# Mutations in a minibinder against an archaeal molybdopterin synthase sulfur carrier subunit

The target was the molybdopterin synthase sulfur carrier subunit from Archaea.

Target sequence: MTKNNHISVTVKLFATLKKFGEAKSVVTLPEGSTVKSILEKCDIPKDEKTLIIMVNGRGRESDFVLENGDVVALFPPIGGG

Starting binder sequence: SPMMEAVETMLTIVATILYEPKKYSLRFQRRVLRTFRRIARLFKRLARDKDIIEEIDLLRRMLNELDKYIKANEHQ

Computed backbone of the complex, before any changes:
């Protein structure tokens, strides 16, 4: 009956974002979670400019659906965030 | 470590370019690509720490994305 519907992703915080958590961590999320789920779970502020989001080395938006084993790298926005 | 700091700086620079690639000339992007690939290859030969190796591998993946962008835009 109980099926594990969770994924594990690696989250890497770069530059000034390291003030919000560990530079590298593994985060467990429900299947179907997006990068936005990571931002909320880590309490990373969302301001007028979006963070730079890389998933497995490719630029993505916050609504990108994560898969088990994904590596999410977050960089602060450029130009005054 | 100094090697990890250098890799993280390069990651940040490449991420910045990939976020707003039109802000940077293709000539500058090519210089970054060639230089950072050369450094990444050297660091990969010297690195022994698993965490540093993972960061270098991420850098190489992001440099591949930069290469794709440059190739898509270098003609006209």
């Amino acid at each position: 009956m109980t099926k594990n519907n969770h994924i594990s992703v690696t989250v890497k915080l770069f530059a000034t974002l390291k003030k919000f958590g560990e530079a590298k961590s593994v985060v467990t999320l429900p299947e179907g979670s997006t990068v936005k789920s990571i931002l909320e779970k880590c309490d990373i502020p969302k301001d007028e400019k979006t963070l730079i989001i890389m998933v497995n080395g490719r630029g993505r938006e916050s609504d990108f659906v994560l898969e088990n084993g994904d590596v999410v790298a977050l960089f602060p926005p450029i130009g005054g965030g | 470590s100094p090697m990890m700091e250098a890799v993280e700086t390069m990651l940040t620079i490449v991420a910045t370019i990939l976020y707003e690639p039109k802000k940077y000339s293709l000539r500058f992007q090519r210089r970054v690509l060639r230089t950072f690939r050369r450094i990444a290859r050297l660091f990969k030969r010297l690195a022994r720490d698993k965490d540093i190796i993972e960061e270098i591998d991420l850098l190489r993946r992001m440099l591949n994305e930069l290469d794709k962008y440059i190739k898509a835009n270098e003609h006209q």

All structures and mutational effects described here were computed, and none was measured by experiment.

## Step 1: Tyrosine in place of Glu8

Tyrosine in place of Glu8, in the binder's first helix, was predicted to be strongly deleterious. The glutamate had rested against the target's Phe14 and formed a salt bridge with its Lys18. Tyrosine has no negative charge to offer lysine, which may explain the loss, although the mutant could not be placed reliably on the target. The starting design was retained.

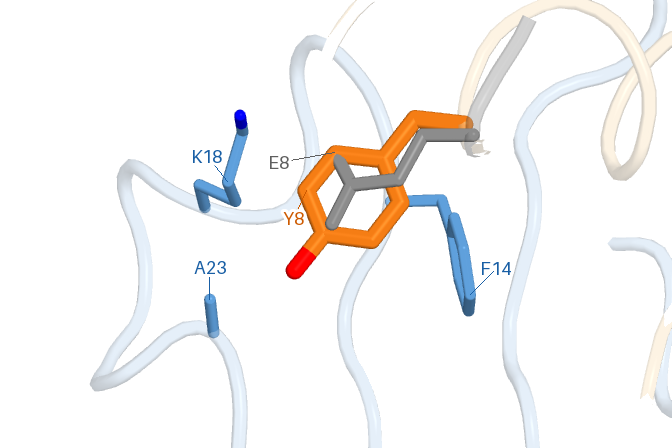
Tyrosine (new, orange) in place of Glu8 (old, gray), with target residues Phe14, Lys18 and Ala23 in blue. Only one of the repeated predictions is pictured each time, with dashes for its possible hydrogen bonds; the description keeps to bonds found in a majority of the models.

## Step 2: Threonine in place of Leu58

With threonine in place of Leu58, in the binder's third helix, the modelled interaction got much weaker, and the mutation was dropped. The leucine had only grazed the target's Phe14, Gly57 and Ala73, and the mutant gave no dependable binding arrangement. Such light contacts hardly explained the loss. Threonine is smaller, more polar and less suited to helices, so it may have disturbed the binder's own packing.

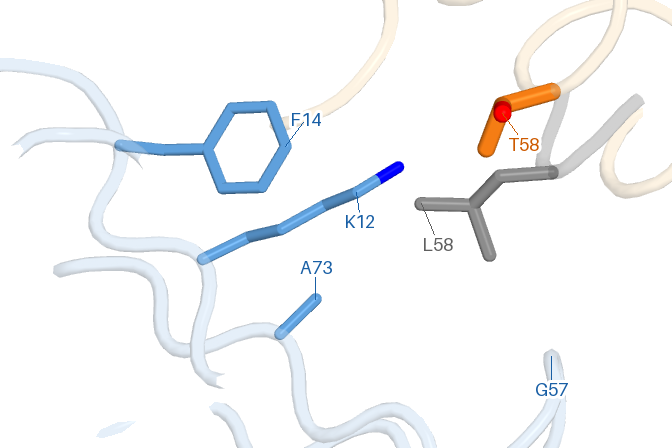
Threonine in place of Leu58, with target residues Lys12, Phe14, Gly57 and Ala73.

## Step 3: Asparagine in place of Thr16

Asparagine in place of Thr16, in the binder's first helix, was predicted to be beneficial. Threonine had touched only the target's Ile78. Asparagine lay against Ile52, Pro77 and Ile78 and hydrogen-bonded to the backbone of Pro76 and Ile78, while the binder's Thr12 also gained contact with Ile78.

Loops often leave backbone groups free to pair, and the short amide side chain probably suited those in this target loop. The variant became the best design so far.

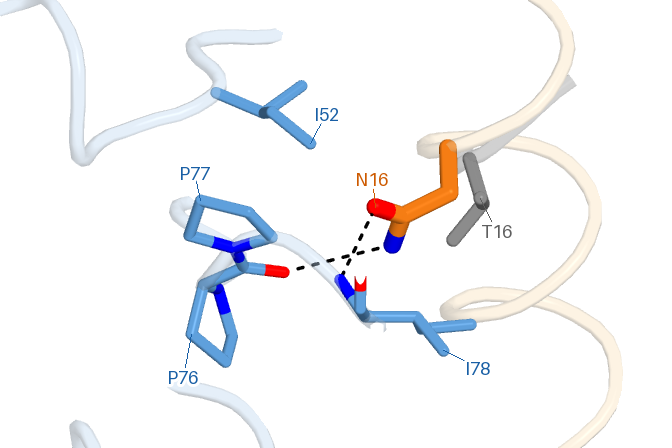
Asparagine in place of Thr16, with target residues Ile52, Pro76, Pro77 and Ile78.

## Step 4: Phenylalanine in place of Leu18

Phenylalanine in place of Leu18, in the binder's first helix, made the modelled interaction far weaker. Leucine had sat against the target's Met54, which the new ring scarcely brushed. Both side chains are hydrophobic, so the difficulty was probably size or shape: a rigid ring cannot always settle where a branched chain does. Leucine stayed.

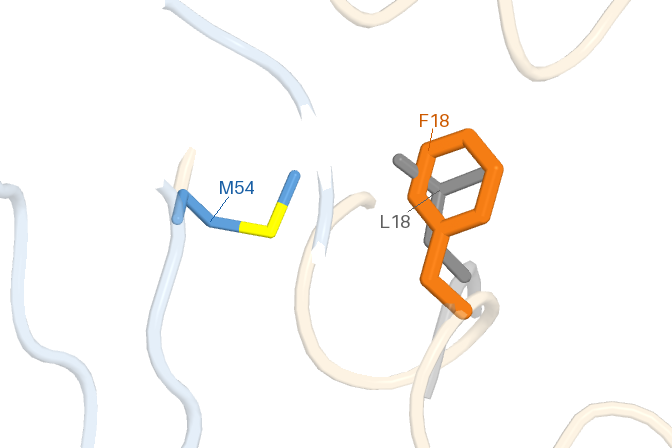
Phenylalanine in place of Leu18, with target residue Met54.

## Step 5: Histidine in place of Tyr19

With histidine in place of Tyr19, in the binder's first helix, the modelled interaction got stronger. Both rings leaned on the target's Ile52, so the contacts did not explain the gain, though the smaller ring may have been easier to accommodate. His19 joined Asn16 in the best design so far.

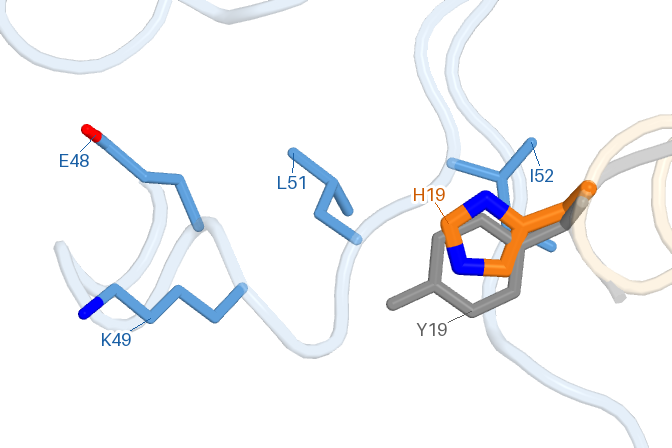
Histidine in place of Tyr19, with target residues Glu48, Lys49, Leu51 and Ile52.

## Step 6: Glutamine in place of Asn16

Glutamine in place of the binder's Asn16 was predicted to be deleterious. It still touched the target's Ile78 and bonded to its backbone, but it lost the hydrogen bond to Pro76 and the contacts with Ile52 and Pro77. Glutamine carries the same amide one carbon farther out, which suggested that reach mattered as well as chemistry. Asparagine was kept.

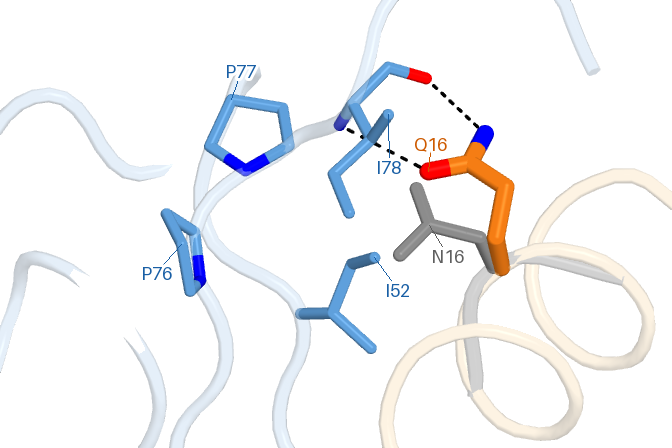
Glutamine in place of Asn16, with target residues Ile52, Pro76, Pro77 and Ile78.

## Step 7: Valine in place of Thr12

For valine in place of Thr12, in the binder's first helix, the predicted effect was neutral. Valine kept threonine's contact with the target's Phe75 and also reached Ile78, which threonine touched in some models. The side chains have nearly the same shape, so the hydroxyl probably contributed little. The mutation was not carried forward.

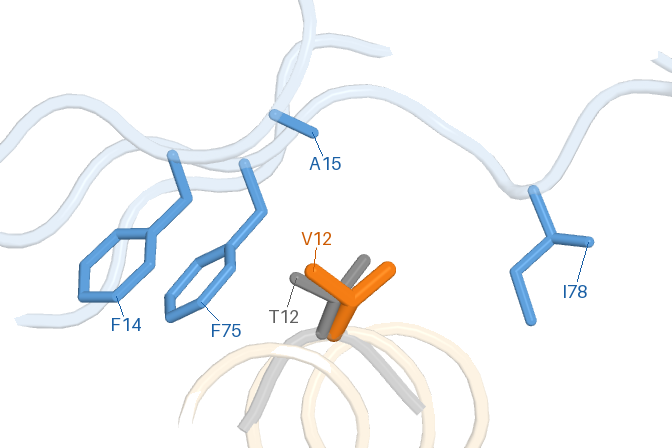
Valine in place of Thr12, with target residues Phe14, Ala15, Phe75 and Ile78.

## Step 8: Glutamine in place of Lys50

Glutamine in place of Lys50, in the binder's third helix, left the modelled interaction about the same. Neither residue made persistent contact with the target, which was probably why removing the charge mattered so little. The best design so far kept its lysine.

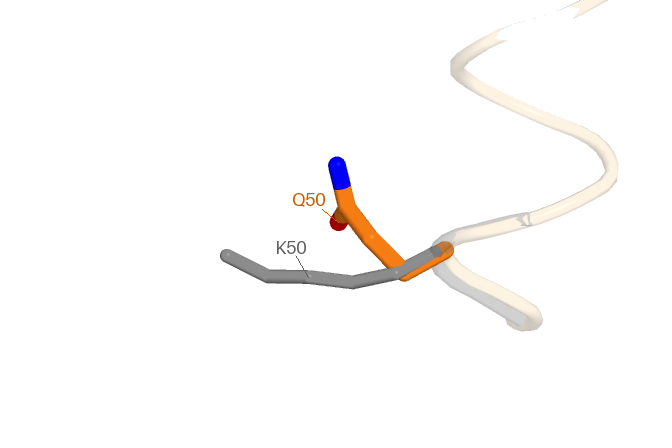
Glutamine in place of Lys50, with no target residue near enough to be drawn.

## Step 9: Isoleucine in place of Asn16

When isoleucine was put in place of the binder's Asn16, the modelled interaction got weaker. Of asparagine's partners on the target, only Ile78 remained, and the backbone hydrogen bonds were gone. Elsewhere, the binder's Glu55 shifted its packing from the target's Phe14 to Lys12.

Asparagine stayed, having outranked threonine, glutamine and isoleucine. The likely reason was that it alone combined an amide with a length that suited the loop.

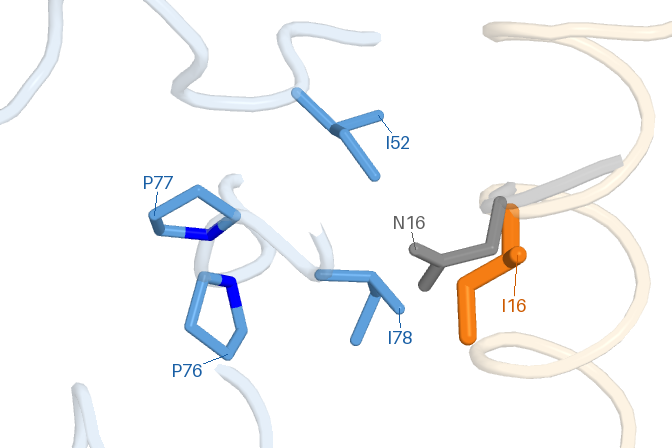
Isoleucine in place of Asn16, with target residues Ile52, Pro76, Pro77 and Ile78.

## Step 10: Histidine in place of Met62

Histidine in place of Met62, in the binder's third helix, was predicted to be deleterious and was set aside. Both residues lay against the target's Met54, Gly57 and Phe75, so no lost contact accounted for the result. This patch is largely nonpolar, and burying histidine's polar nitrogens there without partners may have been costly.

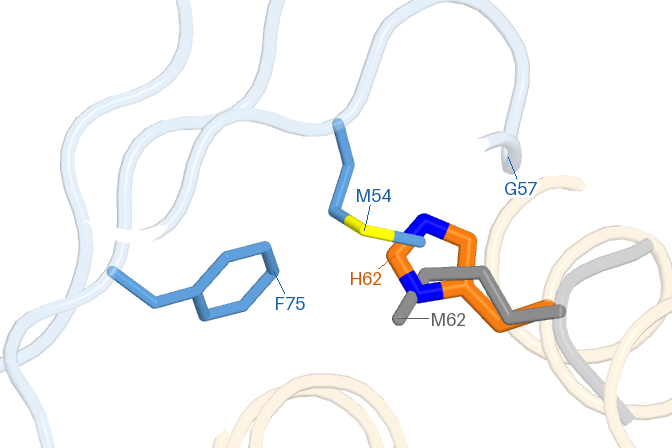
Histidine in place of Met62, with target residues Met54, Gly57 and Phe75.

## Step 11: Tyrosine in place of Glu54

With tyrosine in place of Glu54, in the binder's third helix, the modelled interaction became much weaker. The glutamate had formed a salt bridge with Lys24, on a target strand, whereas tyrosine rested on the target's Val71. The new hydrophobic contact apparently could not make up for the lost charge pairing, and glutamate was retained.

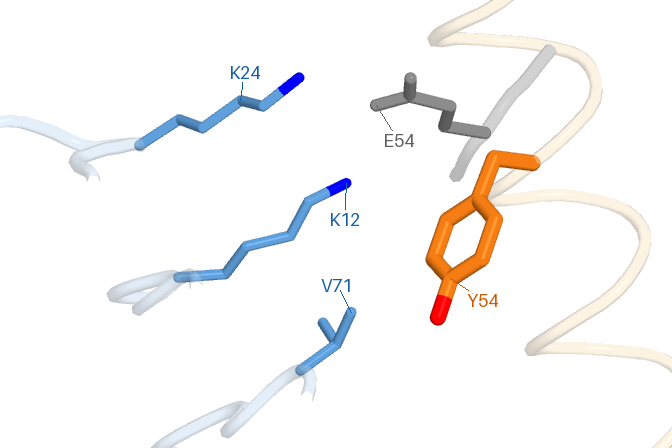
Tyrosine in place of Glu54, with target residues Lys12, Lys24 and Val71.

## Step 12: Phenylalanine in place of Leu18, alongside His19

Phenylalanine in place of Leu18, now in a binder carrying His19, was again predicted to be strongly deleterious. This time the ring did settle against the target's Met54, but the binder's Asp51 lost its salt bridge to the target's Lys24. Poor contact with Met54 therefore could not explain both results. More plausibly, the bulkier ring disturbed how the binder sat on the target. Leucine stayed.

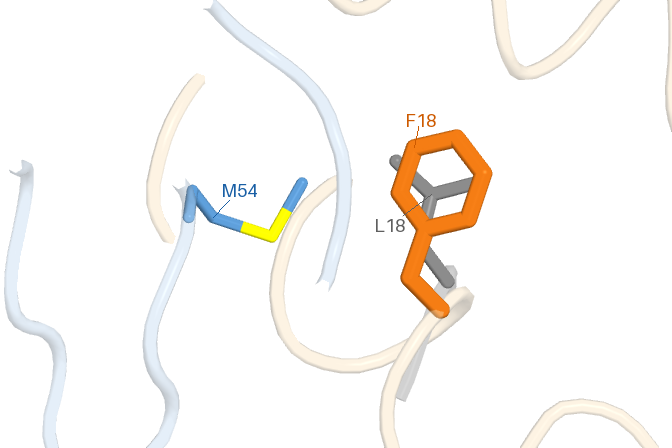
Phenylalanine in place of Leu18, with target residue Met54.

## Step 13: Aspartate in place of Leu11

Aspartate in place of Leu11, in the binder's first helix, greatly weakened the modelled interaction and was discarded. Like leucine, it touched the target's Phe14 and Phe75, and the binder's Ala15 even gained contact with the target's Met54. The explanation probably lay in chemistry: a carboxylate pressed against aromatic rings gives up water and receives little in return.

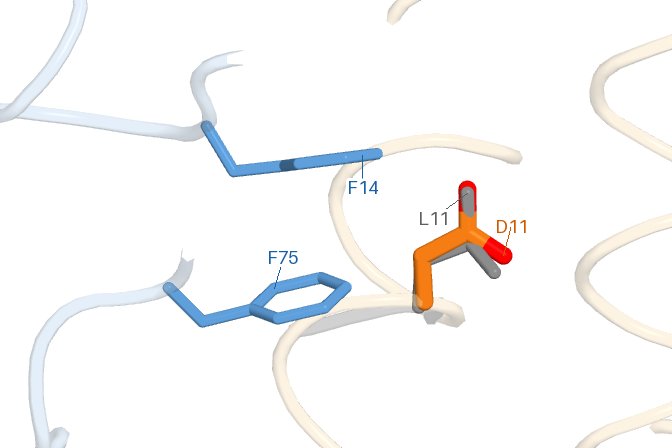
Aspartate in place of Leu11, with target residues Phe14 and Phe75.

## Step 14: Asparagine in place of Glu55

Asparagine in place of Glu55, in the binder's third helix, was predicted to be beneficial. A hydrogen bond replaced the salt bridge to the target's Lys12, and contact with its Phe14 persisted. A neutral amide may have been easier to bury beside that ring while still engaging the lysine. Asn55 joined Asn16 and His19 in the best design so far.

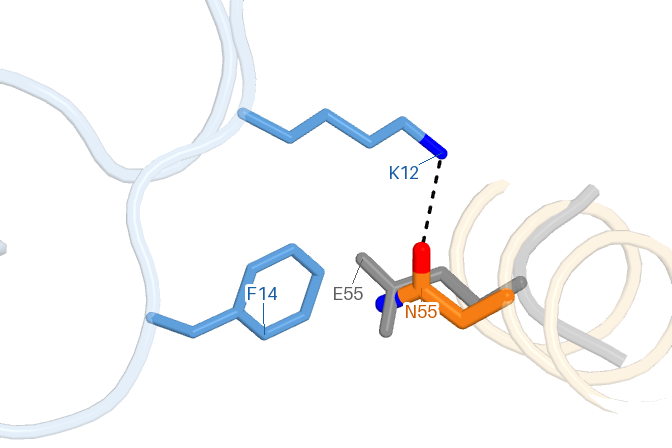
Asparagine in place of Glu55, with target residues Lys12 and Phe14.

## Step 15: Phenylalanine in place of Glu54

Putting phenylalanine in place of the binder's Glu54 made the modelled interaction far weaker. By now the glutamate formed salt bridges with the target's Lys12 as well as Lys24. Phenylalanine lay against the target's Lys12 and Val71 but offered no charge. Together with the tyrosine result, this suggested that the lysines needed an acidic partner here, although ring bulk may also have hurt. Glutamate was kept.

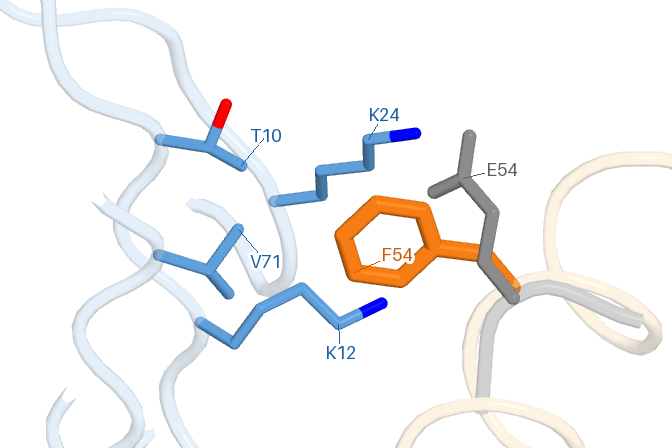
Phenylalanine in place of Glu54, with target residues Thr10, Lys12, Lys24 and Val71.

## Step 16: Valine in place of Met62

Valine in place of the binder's Met62 was predicted to be neutral. It kept methionine's contacts with the target's Met54 and Gly57 but no longer reached Phe75, and the binder's Asn55 lost touch with the target's Phe14. Histidine had preserved the contacts here and still done harm, so nonpolar character seemed more important than reach. Methionine remained.

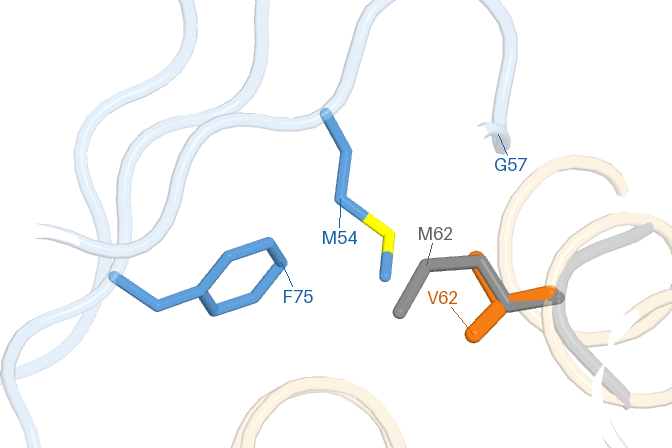
Valine in place of Met62, with target residues Met54, Gly57 and Phe75.

## The design with Asn16, His19 and Asn55

The best design overall carried asparagine in place of Thr16, histidine in place of Tyr19 and asparagine in place of Glu55. Its modelled interaction was far stronger than that of the starting design, and its interface was predicted with confidence.

Final binder sequence: SPMMEAVETMLTIVANILHEPKKYSLRFQRRVLRTFRRIARLFKRLARDKDIIENIDLLRRMLNELDKYIKANEHQ

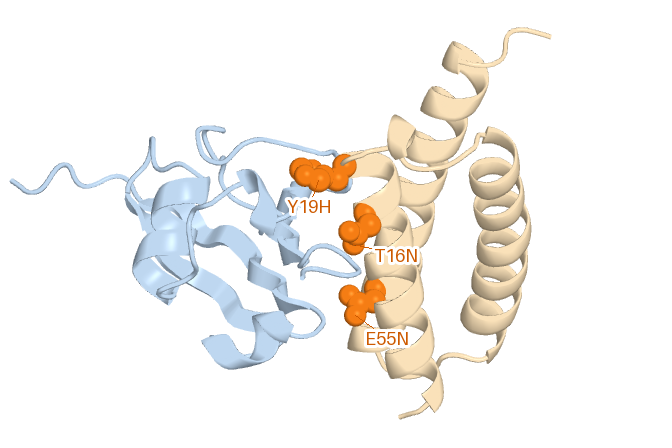
The whole final complex, with the target in pale blue, the binder in pale orange and the changed side chains Asn16, His19 and Asn55 as orange spheres.

## What the predictions favored for this target

The predictions favored a nonpolar center built from the binder's first and third helices, with Leu11, Ala15, Leu18 and Met62 covering the target's Phe14, Met54 and Phe75. Valine was tolerated at binder positions 12 and 62, and Leu58 appeared important despite its light contact with the target.

Around that center, they favored closely fitted polar residues on the binder: Asn16 for the backbone of the target's Pro76 to Ile78 loop, His19 against its Ile52, and Asn55 beside its Lys12 and Phe14. Acidic binder residues met the target's positive charges, Glu8 pairing with Lys18 and Glu54 with Lys12 and Lys24. The binder's Asp51 and Glu65 also paired with the target's Lys24 and Arg58, respectively, but were never varied.

The predictions argued against aromatic rings at binder positions 8, 18 and 54, against aspartate at 11, threonine at 58 and histidine at 62, and against replacing Asn16 with a longer amide or a branched side chain such as isoleucine or threonine.